A surface that mixes lysines with exposed hydrophobic side chains poses a double problem for an antibody, which has to cover the oily parts without stranding the charges beside them. The target here, a secretion system C-terminal sorting domain-containing protein from unclassified Ignavibacteria, offered such a surface on a set of strands and their adjoining loops. All structures and outcomes below were computed, and none was checked by measuring binding.

The target sequence was: MNLTKNTDTNHLVPTEFYLCQNYPNPFNEKTIIKFCVAYKTKVKLEVFNSEGKMIKTLLDEEKEAGTYEVNWNIKNLPKGDYFYQLKAGNFISRKKLTIIK

The starting antibody Fv was: VH: EVQLVESGGGLVQPGGSLRLSCAASGFTSGYYGVHWVRQAPGKGLEWVGWIDTEDKIYNYADSVKGRFTISADTSKNTAYLQMNSLRAEDTAVYYCAREPWGDDNTPYFLALAHYWGQGTLVTVSS VL: DIQMTQSPSSLSASVGDRVTITCRASQDIYRILAWYQQKPGKAPKLLIYSASKLQSGVPSRFSGSGSGTDFTLTISSLQPEDFATYYCQQAFQTRVTFGQGTKVEIK

The two are predicted to dock like this:
């Protein structure tokens, strides 16, 4: 499910937590990770390498209910597959992203 | 040097309650995730639930949701499994298993855990 | 939930045999698969993680392969201490699931 097609509904409060597939994907320098928060809670967005080892925290803060975007500009990361994970309240979701440069 | 020790198992009647403990020692960092896994006699492994002790996040298998609660006391380096409304099908050896694994204490999600306790038997019988 | 299907459910083998166990995931789990060994009355022991990485202290006769949905555990030359039940486990989702297990018995 692609929540990015609902960016024009940002005055609607999501009823569910959701982690979108990053776009563009694959990418070489920049990508956008979108997610939904259903109620006020602590949010962490973390990136792991292909071995599952954490390599970066993109977000670690409290968020109100809403729809959010994180812009990620990579620095000195090898091409290949990576995983990103949203932790928001008791919601946890993981997706794969691919760096091509 | 690293040890996990479960305790609190025993015989309980259907509808009863029991609290299991998982005491940890020898860990070089205060990780983070504790899993409970059970195994009914002669059966395979069944994941019960998980707590992230850093972020206070927890998840449960559908078979136990609403009846079991996982908690932790980080000052005692101990996790708990509170089991309520027990049923015959909850009869199993209960293991705790603990993240992190690996030699650099970096969080991973590649496996349930390297570290496991010895298990404690819970029998639910009239 | 991601369902994990092992085959065979049991097998009989002799010391020295090459043993192959397969595990299939109901959806792509990339390489985020672990294998465990369990002997009667004991806790599971991690053998392999990330589909093919050998855990420290595990003998090199154990190997894992695969990605996506199809995975294999191989024991190149079965030893007496290898008679046990083996489980695959996906760790891609936090709602962990195990295969049903494969019992390896002495012939």
């Amino acid at each position: 499910m692609n929540l990015t097609k609902n960016t024009d509904t940002n005055h609607l409060v999501p009823t569910e937590f959701y982690l979108c597939q990053n776009y563009p994907n694959p990418f070489n320098e920049k990508t956008i990770i979108k997610f939904c928060v259903a109620y006020k809670t602590k949010v962490k967005l973390e990136v792991f390498n292909s071995e599952g080892k954490m390599i970066k925290t993109l977000l670690d803060e409290e968020k109100e209910a809403g729809t959010y975007e994180v812009n990620w500009n990579i620095k000195n990361l090898p091409k290949g597959d990576y995983f990103y994970q949203l932790k928001a309240g008791n919601f946890i979701s993981r997706k794969k992203l691919t760096i091509i440069k | 040097e690293v040890q996990l020790v479960e305790s609190g198992g025993g015989l309980v009647q259907p509808g009863g309650s029991l609290r299991l403990s998982c005491a940890a020692s020898g860990f070089t960092s205060g990780y983070y995730g504790v899993h409970w896994v059970r195994q009914a006699p002669g059966k395979g492994l069944e994941w019960v639930g998980w707590i992230d002790t850093e972020d206070k996040i927890y998840n449960y298998a559908d078979s136990v949701k609403g009846r079991f609660t996982i908690s932790a006391d980080t000052s005692k380096n101990t996790a708990y499994l509170q089991m309520n409304s027990l049923r015959a099908e909850d009869t199993a050896v209960y293991y705790c298993a603990r993240e992190p694994w690996g030699d650099d204490n970096t969080p991973y999600f590649l496996a349930l855990a390297h570290y496991w306790g010895q298990g404690t038997l819970v029998t639910v019988s009239s | 939930d991601i369902q994990m299907t092992q085959s065979p459910s049991s097998l009989s083998a002799s010391v020295g045999d090459r043993v192959t166990i397969t595990c299939r995931a109901s959806q792509d789990i990339y390489r985020i698969l672990a294998w465990y060994q369990q002997k009667p009355g004991k806790a599971p022991k991690l053998l392999i993680y990330s589909a093919s990485k050998l855990q420290s202290g595990v003998p090199s006769r154990f190997s894992g392969s695969g990605s996506g949905t199809d995975f294999t555990l191989t024991i190149s030359s079965l030893q007496p201490e290898d008679f046990a039940t083996y489980y695959c486990q996906q760790a891609f989702q936090t709602r962990v699931t195990f295969g049903q297990g494969t019992k390896v018995e002495i012939k």

Residues are numbered sequentially along each chain. At the outset, heavy CDR-H2 faced target K44, K87, N90 and I92, CDR-H3 lay across target F48 and the loop around G52, and the light chain reached target E51, F83, I92, R94 and K96. Each design was compared with the parent sequence, the best one found up to that point.

The first design carried light F92->L in CDR-L3, where the phenylalanine rested against target F83 and its backbone hydrogen-bonded to target R94. The modelled interface improved, and this became the parent sequence. Leucine kept the backbone bond but left F83, while light A91 lost its bond to R94 and light T94 loosened from target I92. A smaller side chain may have fitted more easily, though these losses do not explain the gain.

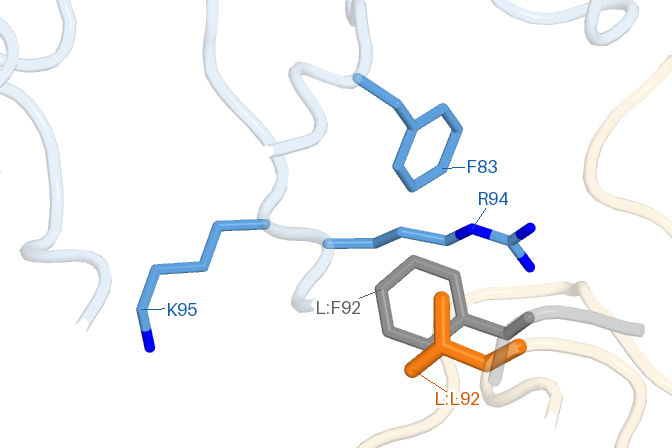
Light F92->L beside target F83, R94 and K95, with the old side chain gray, the new one orange and target residues blue. In every panel, a dashed line is a polar contact in that particular model; only those that persist from model to model count as bonds in the text.

Heavy P107->G/light Q93->K changed a CDR-H3 proline that now only grazed target G52 and K53, and a glutamine that brushed target R94. The pair was predicted to diminish binding sharply. The antibody took a different pose, with the glycine near target F91, I92 and S93 and the lysine near target N90. Added loop flexibility or a positive charge facing a basic surface could have contributed.

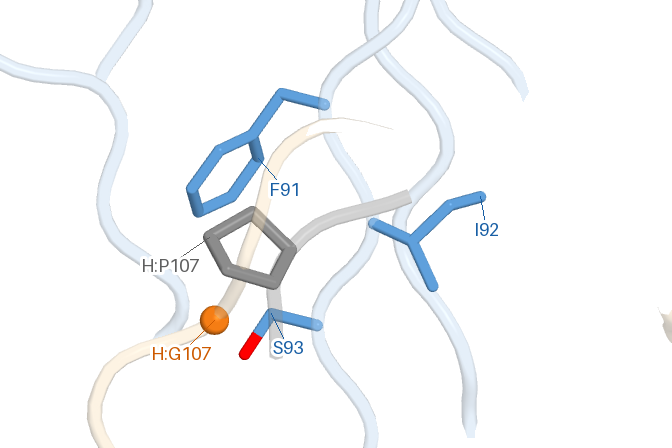
Heavy P107->G near target F91, I92 and S93, with the old binder laid onto the new pose.

Heavy P107->G was also made alone, removing the same lightly touching proline. The modelled interface deteriorated severely. The pose shifted, the glycine found no stable contact, and heavy F109 lost a backbone hydrogen bond to target R94. Proline restricts the backbone, so in this parent it probably helped to hold the loop in shape.

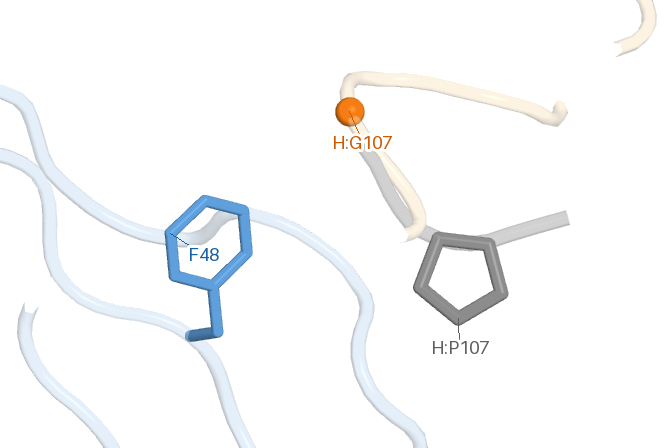
Heavy P107->G and target F48, with the old binder laid onto the new pose.

Next door, heavy Y108->F took the hydroxyl from a tyrosine that just reached target G52. Predicted binding fell steeply. Phenylalanine skimmed target F48 and G52, and light T94 settled against target I92, but the bond from heavy F109 to target R94 disappeared. The hydroxyl had no evident target partner in this parent, so the size of the penalty is hard to explain.

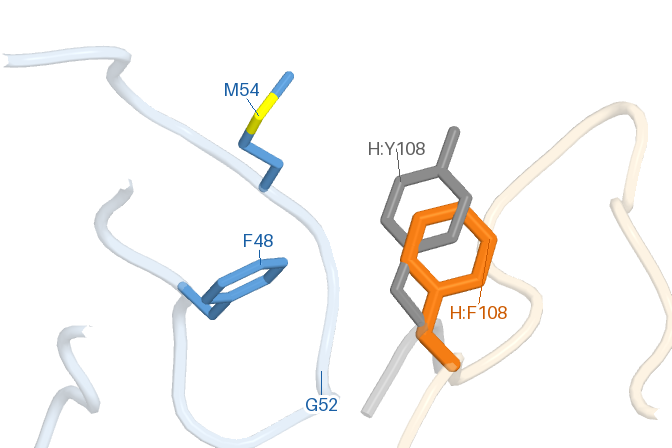
Heavy Y108->F with target F48, G52 and M54.

Light T94->N replaced a threonine in slight contact with target I92 and R94. This mutation was predicted to diminish binding greatly. Asparagine lay against I92, yet heavy F109 again lost its bond to R94. A polar amide may be a poorer neighbour for isoleucine than the small, branched threonine.

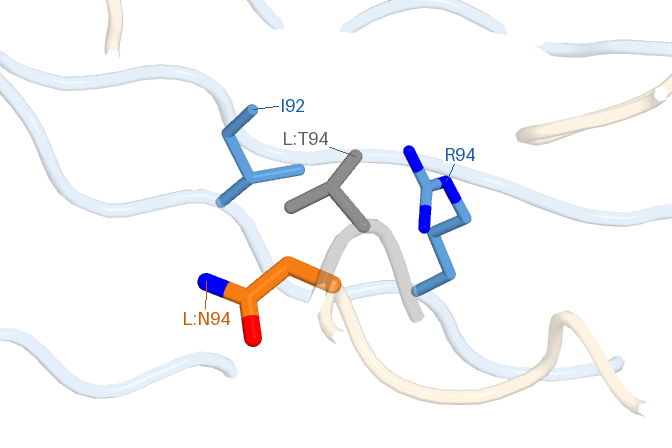
Light T94->N beside target I92 and R94.

Heavy P107->G/F109->Y combined removal of the proline with a change to the ring that sat among target F48, G52, F83 and R94. The modelled interface deteriorated. In a shifted pose, the tyrosine met target F91 instead, heavy I57 and Y58 lost their hold on target N90, and light Y30 left target K96. The glycine alone had done worse, so the added hydroxyl cannot simply be blamed.

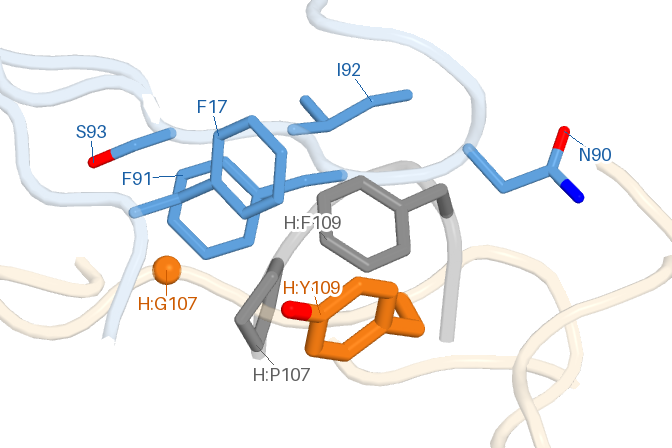
Heavy P107->G/F109->Y with target F17, N90, F91, I92 and S93, the old binder laid onto the new pose.

In heavy D104->P/light T94->N, the aspartate had formed a salt bridge with target K53, and the threonine had brushed target I92 and R94. The predicted outcome was much poorer, and the complex could not be modelled with confidence. Losing the charge pair or stiffening the loop may have hurt, but the asparagine was already damaging by itself.

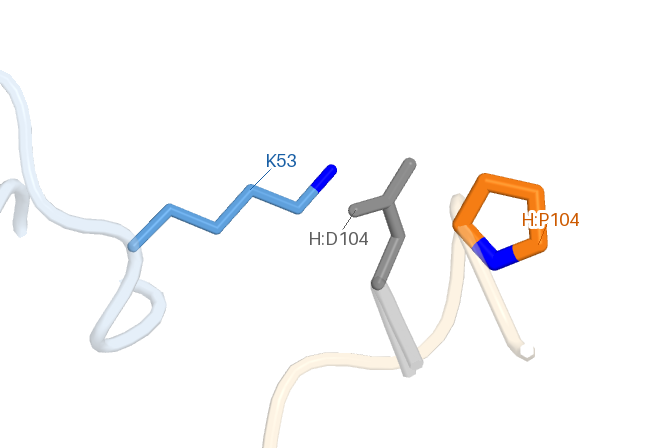
Heavy D104->P near target K53, with the variant laid onto the earlier design's pose.

Heavy F109->L/light Y30->F altered the ring nestled among target F48, G52, F83 and R94, together with a CDR-L1 tyrosine lying against target F83 and K96. Together they were predicted to diminish binding. Leucine kept F48 and F83 and formed a backbone bond with G52, but lost R94. The new phenylalanine added target S50, and light R31 engaged target S50 and E51. These gains perhaps failed to make up for weaker coverage of R94, although neither mutation was tested alone.

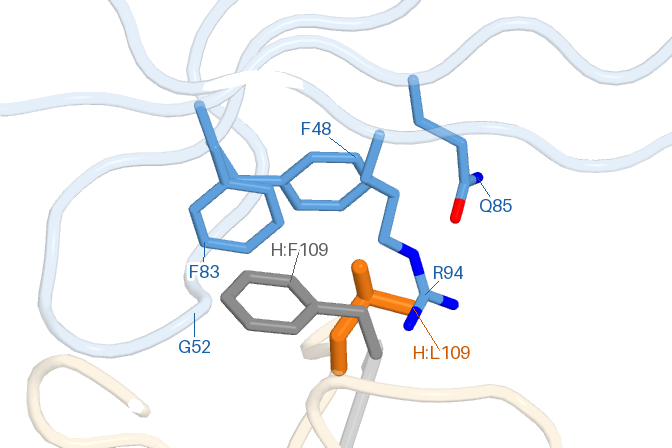
Heavy F109->L among target F48, G52, F83, Q85 and R94.

Heavy A111->P changed a CDR-H3 alanine that had no consistent contact with the target. The modelled interface deteriorated. Proline only just reached target R94, and its fixed geometry and missing amide hydrogen may have disturbed the loop.

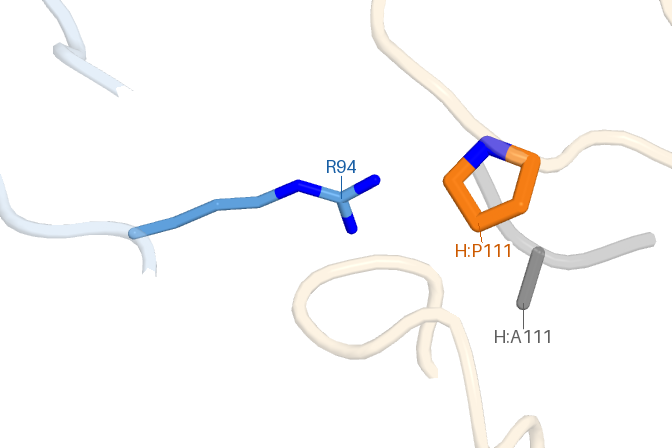
Heavy A111->P near target R94.

In CDR-H2, heavy Y58->D replaced a residue whose backbone hydrogen-bonded to target N90. A large drop in predicted binding followed. The pose moved, aspartate scarcely met N90, heavy I57 left target I92, and heavy F109 lost its bond to target R94. Even a backbone contact can depend on its side chain, and the tyrosine probably helped to position this loop.

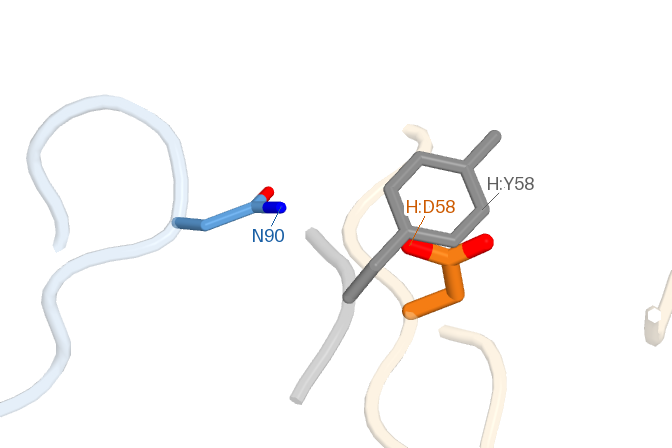
Heavy Y58->D beside target N90.

Heavy P107->G/light A91->Q paired the change at the proline, which grazed target G52 and K53, with one at a CDR-L3 alanine that lightly touched target R94. The combination was predicted to boost binding and became the parent sequence, retaining light L92. The glutamine's backbone hydrogen-bonded to R94, while heavy F109 and light L92 gave up such bonds. The glycine brushed target E51, heavy L110 settled against E51, light I32 met R94, and light Y30 moved from target F83 to K95. Heavy Y108 now hydrogen-bonded to target Q85 and K87.

Since the glycine alone had been harmful, the glutamine evidently changed its effect, perhaps by supporting an arrangement that the more flexible loop could adopt. Whether the glutamine needed the glycine was not tested.

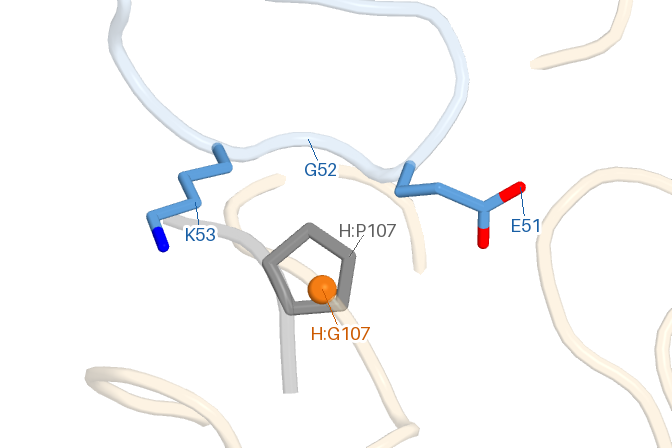
Heavy P107->G with target E51, G52 and K53.

Heavy L110->H replaced the leucine now lying against target E51. The modelled interface deteriorated badly, leaving no reliable placement for the antibody. Histidine might seem a natural partner for glutamate, but it is mostly uncharged at neutral pH, and its flat polar ring may not have fitted the leucine's space.

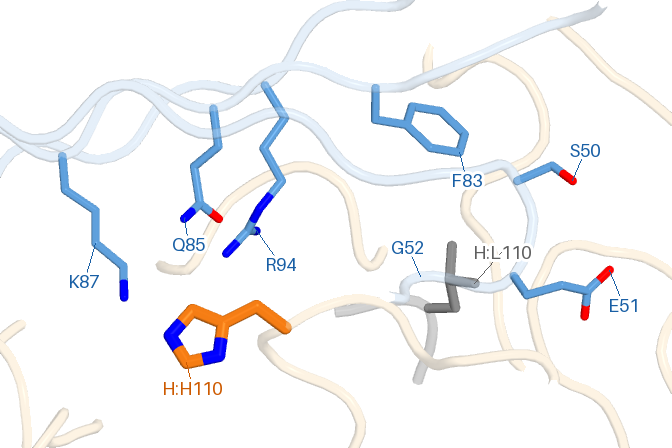
Heavy L110->H near target S50, E51, G52, F83, Q85, K87 and R94, with the variant laid onto the earlier design's pose.

Heavy I57->D/Y108->H changed an isoleucine that touched target K87, N90 and I92, and the tyrosine that rested on target F48 while bonding to Q85 and K87. Binding was predicted to diminish markedly. Aspartate gained a salt bridge to K87 and contact with target G89, but abandoned N90 and I92. Histidine kept only F48, and heavy D55 lay less closely against target K44. The new charge pair apparently could not repay the lost hydrophobic contact and hydrogen bonding.

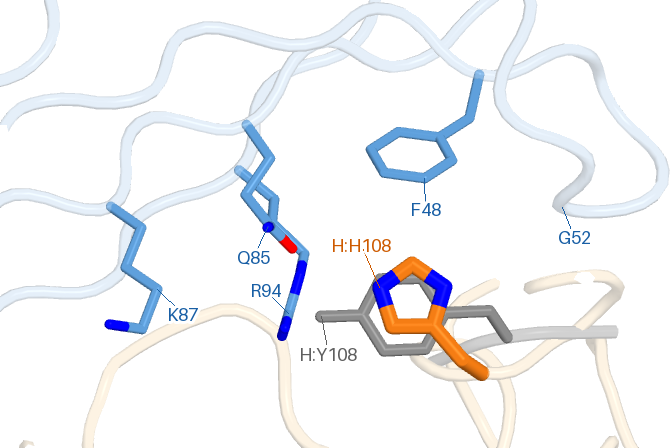
Heavy Y108->H with target F48, G52, Q85, K87 and R94.

Heavy Y108->H/F109->L changed both CDR-H3 aromatics, the first touching target F48, Q85 and K87, the second target F48, F83 and R94. Here the modelled interface deteriorated greatly. Leucine retained those neighbours and added target G52, and light Y30 regained F83, but histidine merely skimmed F48 and G52. Its shorter reach to Q85 and K87 is a plausible cause, though it was not isolated.

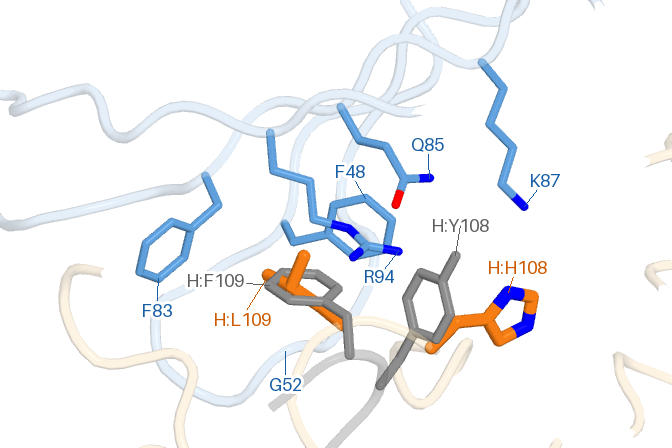
Heavy Y108->H/F109->L among target F48, G52, F83, Q85, K87 and R94.

Heavy Y108->I/L110->I replaced that same hydrogen-bonding tyrosine and the leucine against target E51. These mutations were predicted to diminish binding. Heavy I108 took over target F48, F83 and R94 and made a backbone bond with target G52, while heavy F109 moved toward E51 and heavy I110 lost contact. The loop seemed to have slipped along by a residue, keeping the hydrophobic patch covered but leaving target Q85 and K87 without the tyrosine.

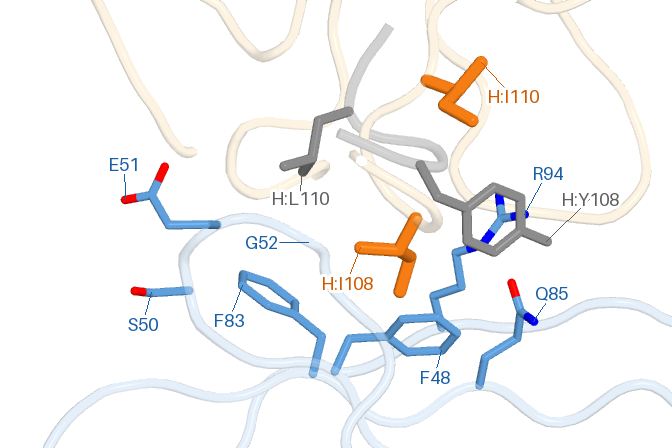
Heavy Y108->I/L110->I with target F48, S50, E51, G52, F83, Q85 and R94.

Heavy F109->W/L110->A enlarged the ring against target F48, F83 and R94 and trimmed the leucine beside target E51. Predicted binding suffered heavily. Tryptophan kept the ring's contacts and added target G52, but alanine made no lasting contact, and light Y30 replaced light I32 at F83. Either crowding or the space left by the leucine could have been responsible.

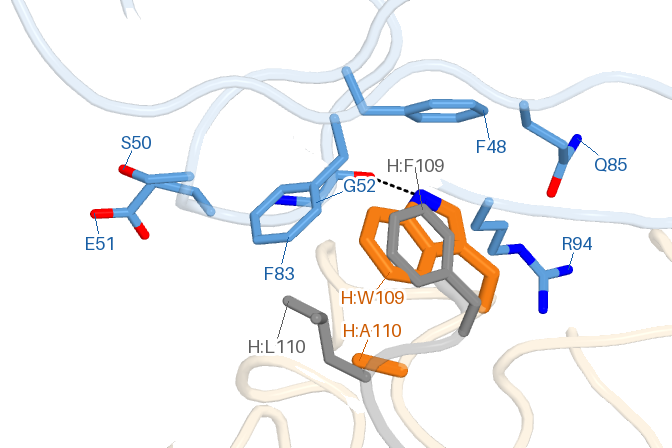
Heavy F109->W/L110->A with target F48, S50, E51, G52, F83, Q85 and R94.

Heavy D55->V removed a CDR-H2 aspartate that lay against target K44 and formed salt bridges with K44 and K87. The modelled interface deteriorated drastically, and no trustworthy pose emerged. Valine cannot balance the lysines' charge, which suggests that this carboxylate was an anchor.

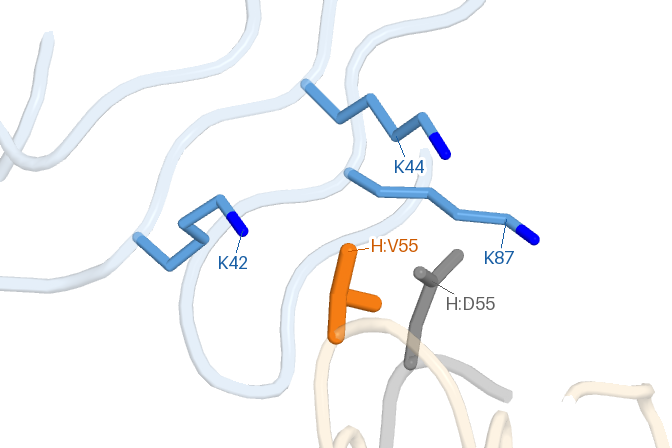
Heavy D55->V near target K42, K44 and K87.

The best design overall was therefore heavy P107->G/light A91->Q/light F92->L. It was predicted to bind far better than the starting antibody, with moderate confidence in the modelled interface.

Its sequence was: VH: EVQLVESGGGLVQPGGSLRLSCAASGFTSGYYGVHWVRQAPGKGLEWVGWIDTEDKIYNYADSVKGRFTISADTSKNTAYLQMNSLRAEDTAVYYCAREPWGDDNTGYFLALAHYWGQGTLVTVSS VL: DIQMTQSPSSLSASVGDRVTITCRASQDIYRILAWYQQKPGKAPKLLIYSASKLQSGVPSRFSGSGSGTDFTLTISSLQPEDFATYYCQQQLQTRVTFGQGTKVEIK

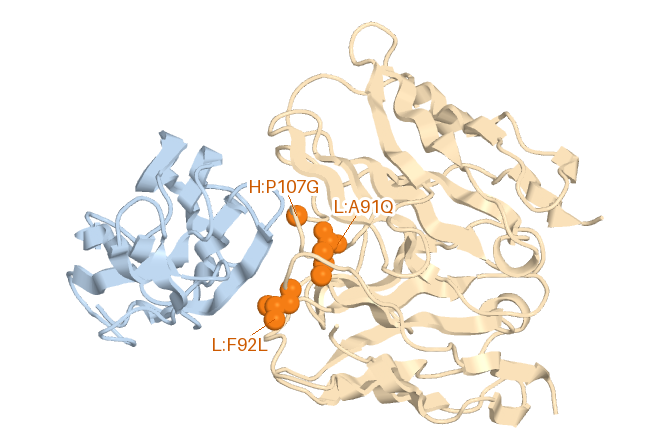
The whole final complex, with the target pale blue, the binder pale orange and the side chains that differ from the start as orange spheres.

For this target, the predictions favored carboxylates facing K44 and K87, supplied by heavy D55 and, for K87, heavy D52, with hydrophobic heavy W50 and I57 covering target I92. They favored a tyrosine at heavy 108, able to reach target F48, Q85 and K87, and a phenylalanine at heavy 109 against target F48, F83 and R94, although the latter was only ever replaced alongside other mutations. Target E51 was best served by heavy L110 and the positive charge of light K53. Light Q91, L92 and T94 held target R94 and I92 largely through backbone hydrogen bonds, heavy Y58 and N59 bonded to target N90, and light Y30 lay against target K95 and K96.

The predictions argued against removing the charge at heavy 55 or the hydroxyl at heavy 108, and against aspartate at heavy 58, histidine at heavy 110, proline at heavy 111 and asparagine at light 94. They favored glycine at heavy 107 only in the company of light Q91.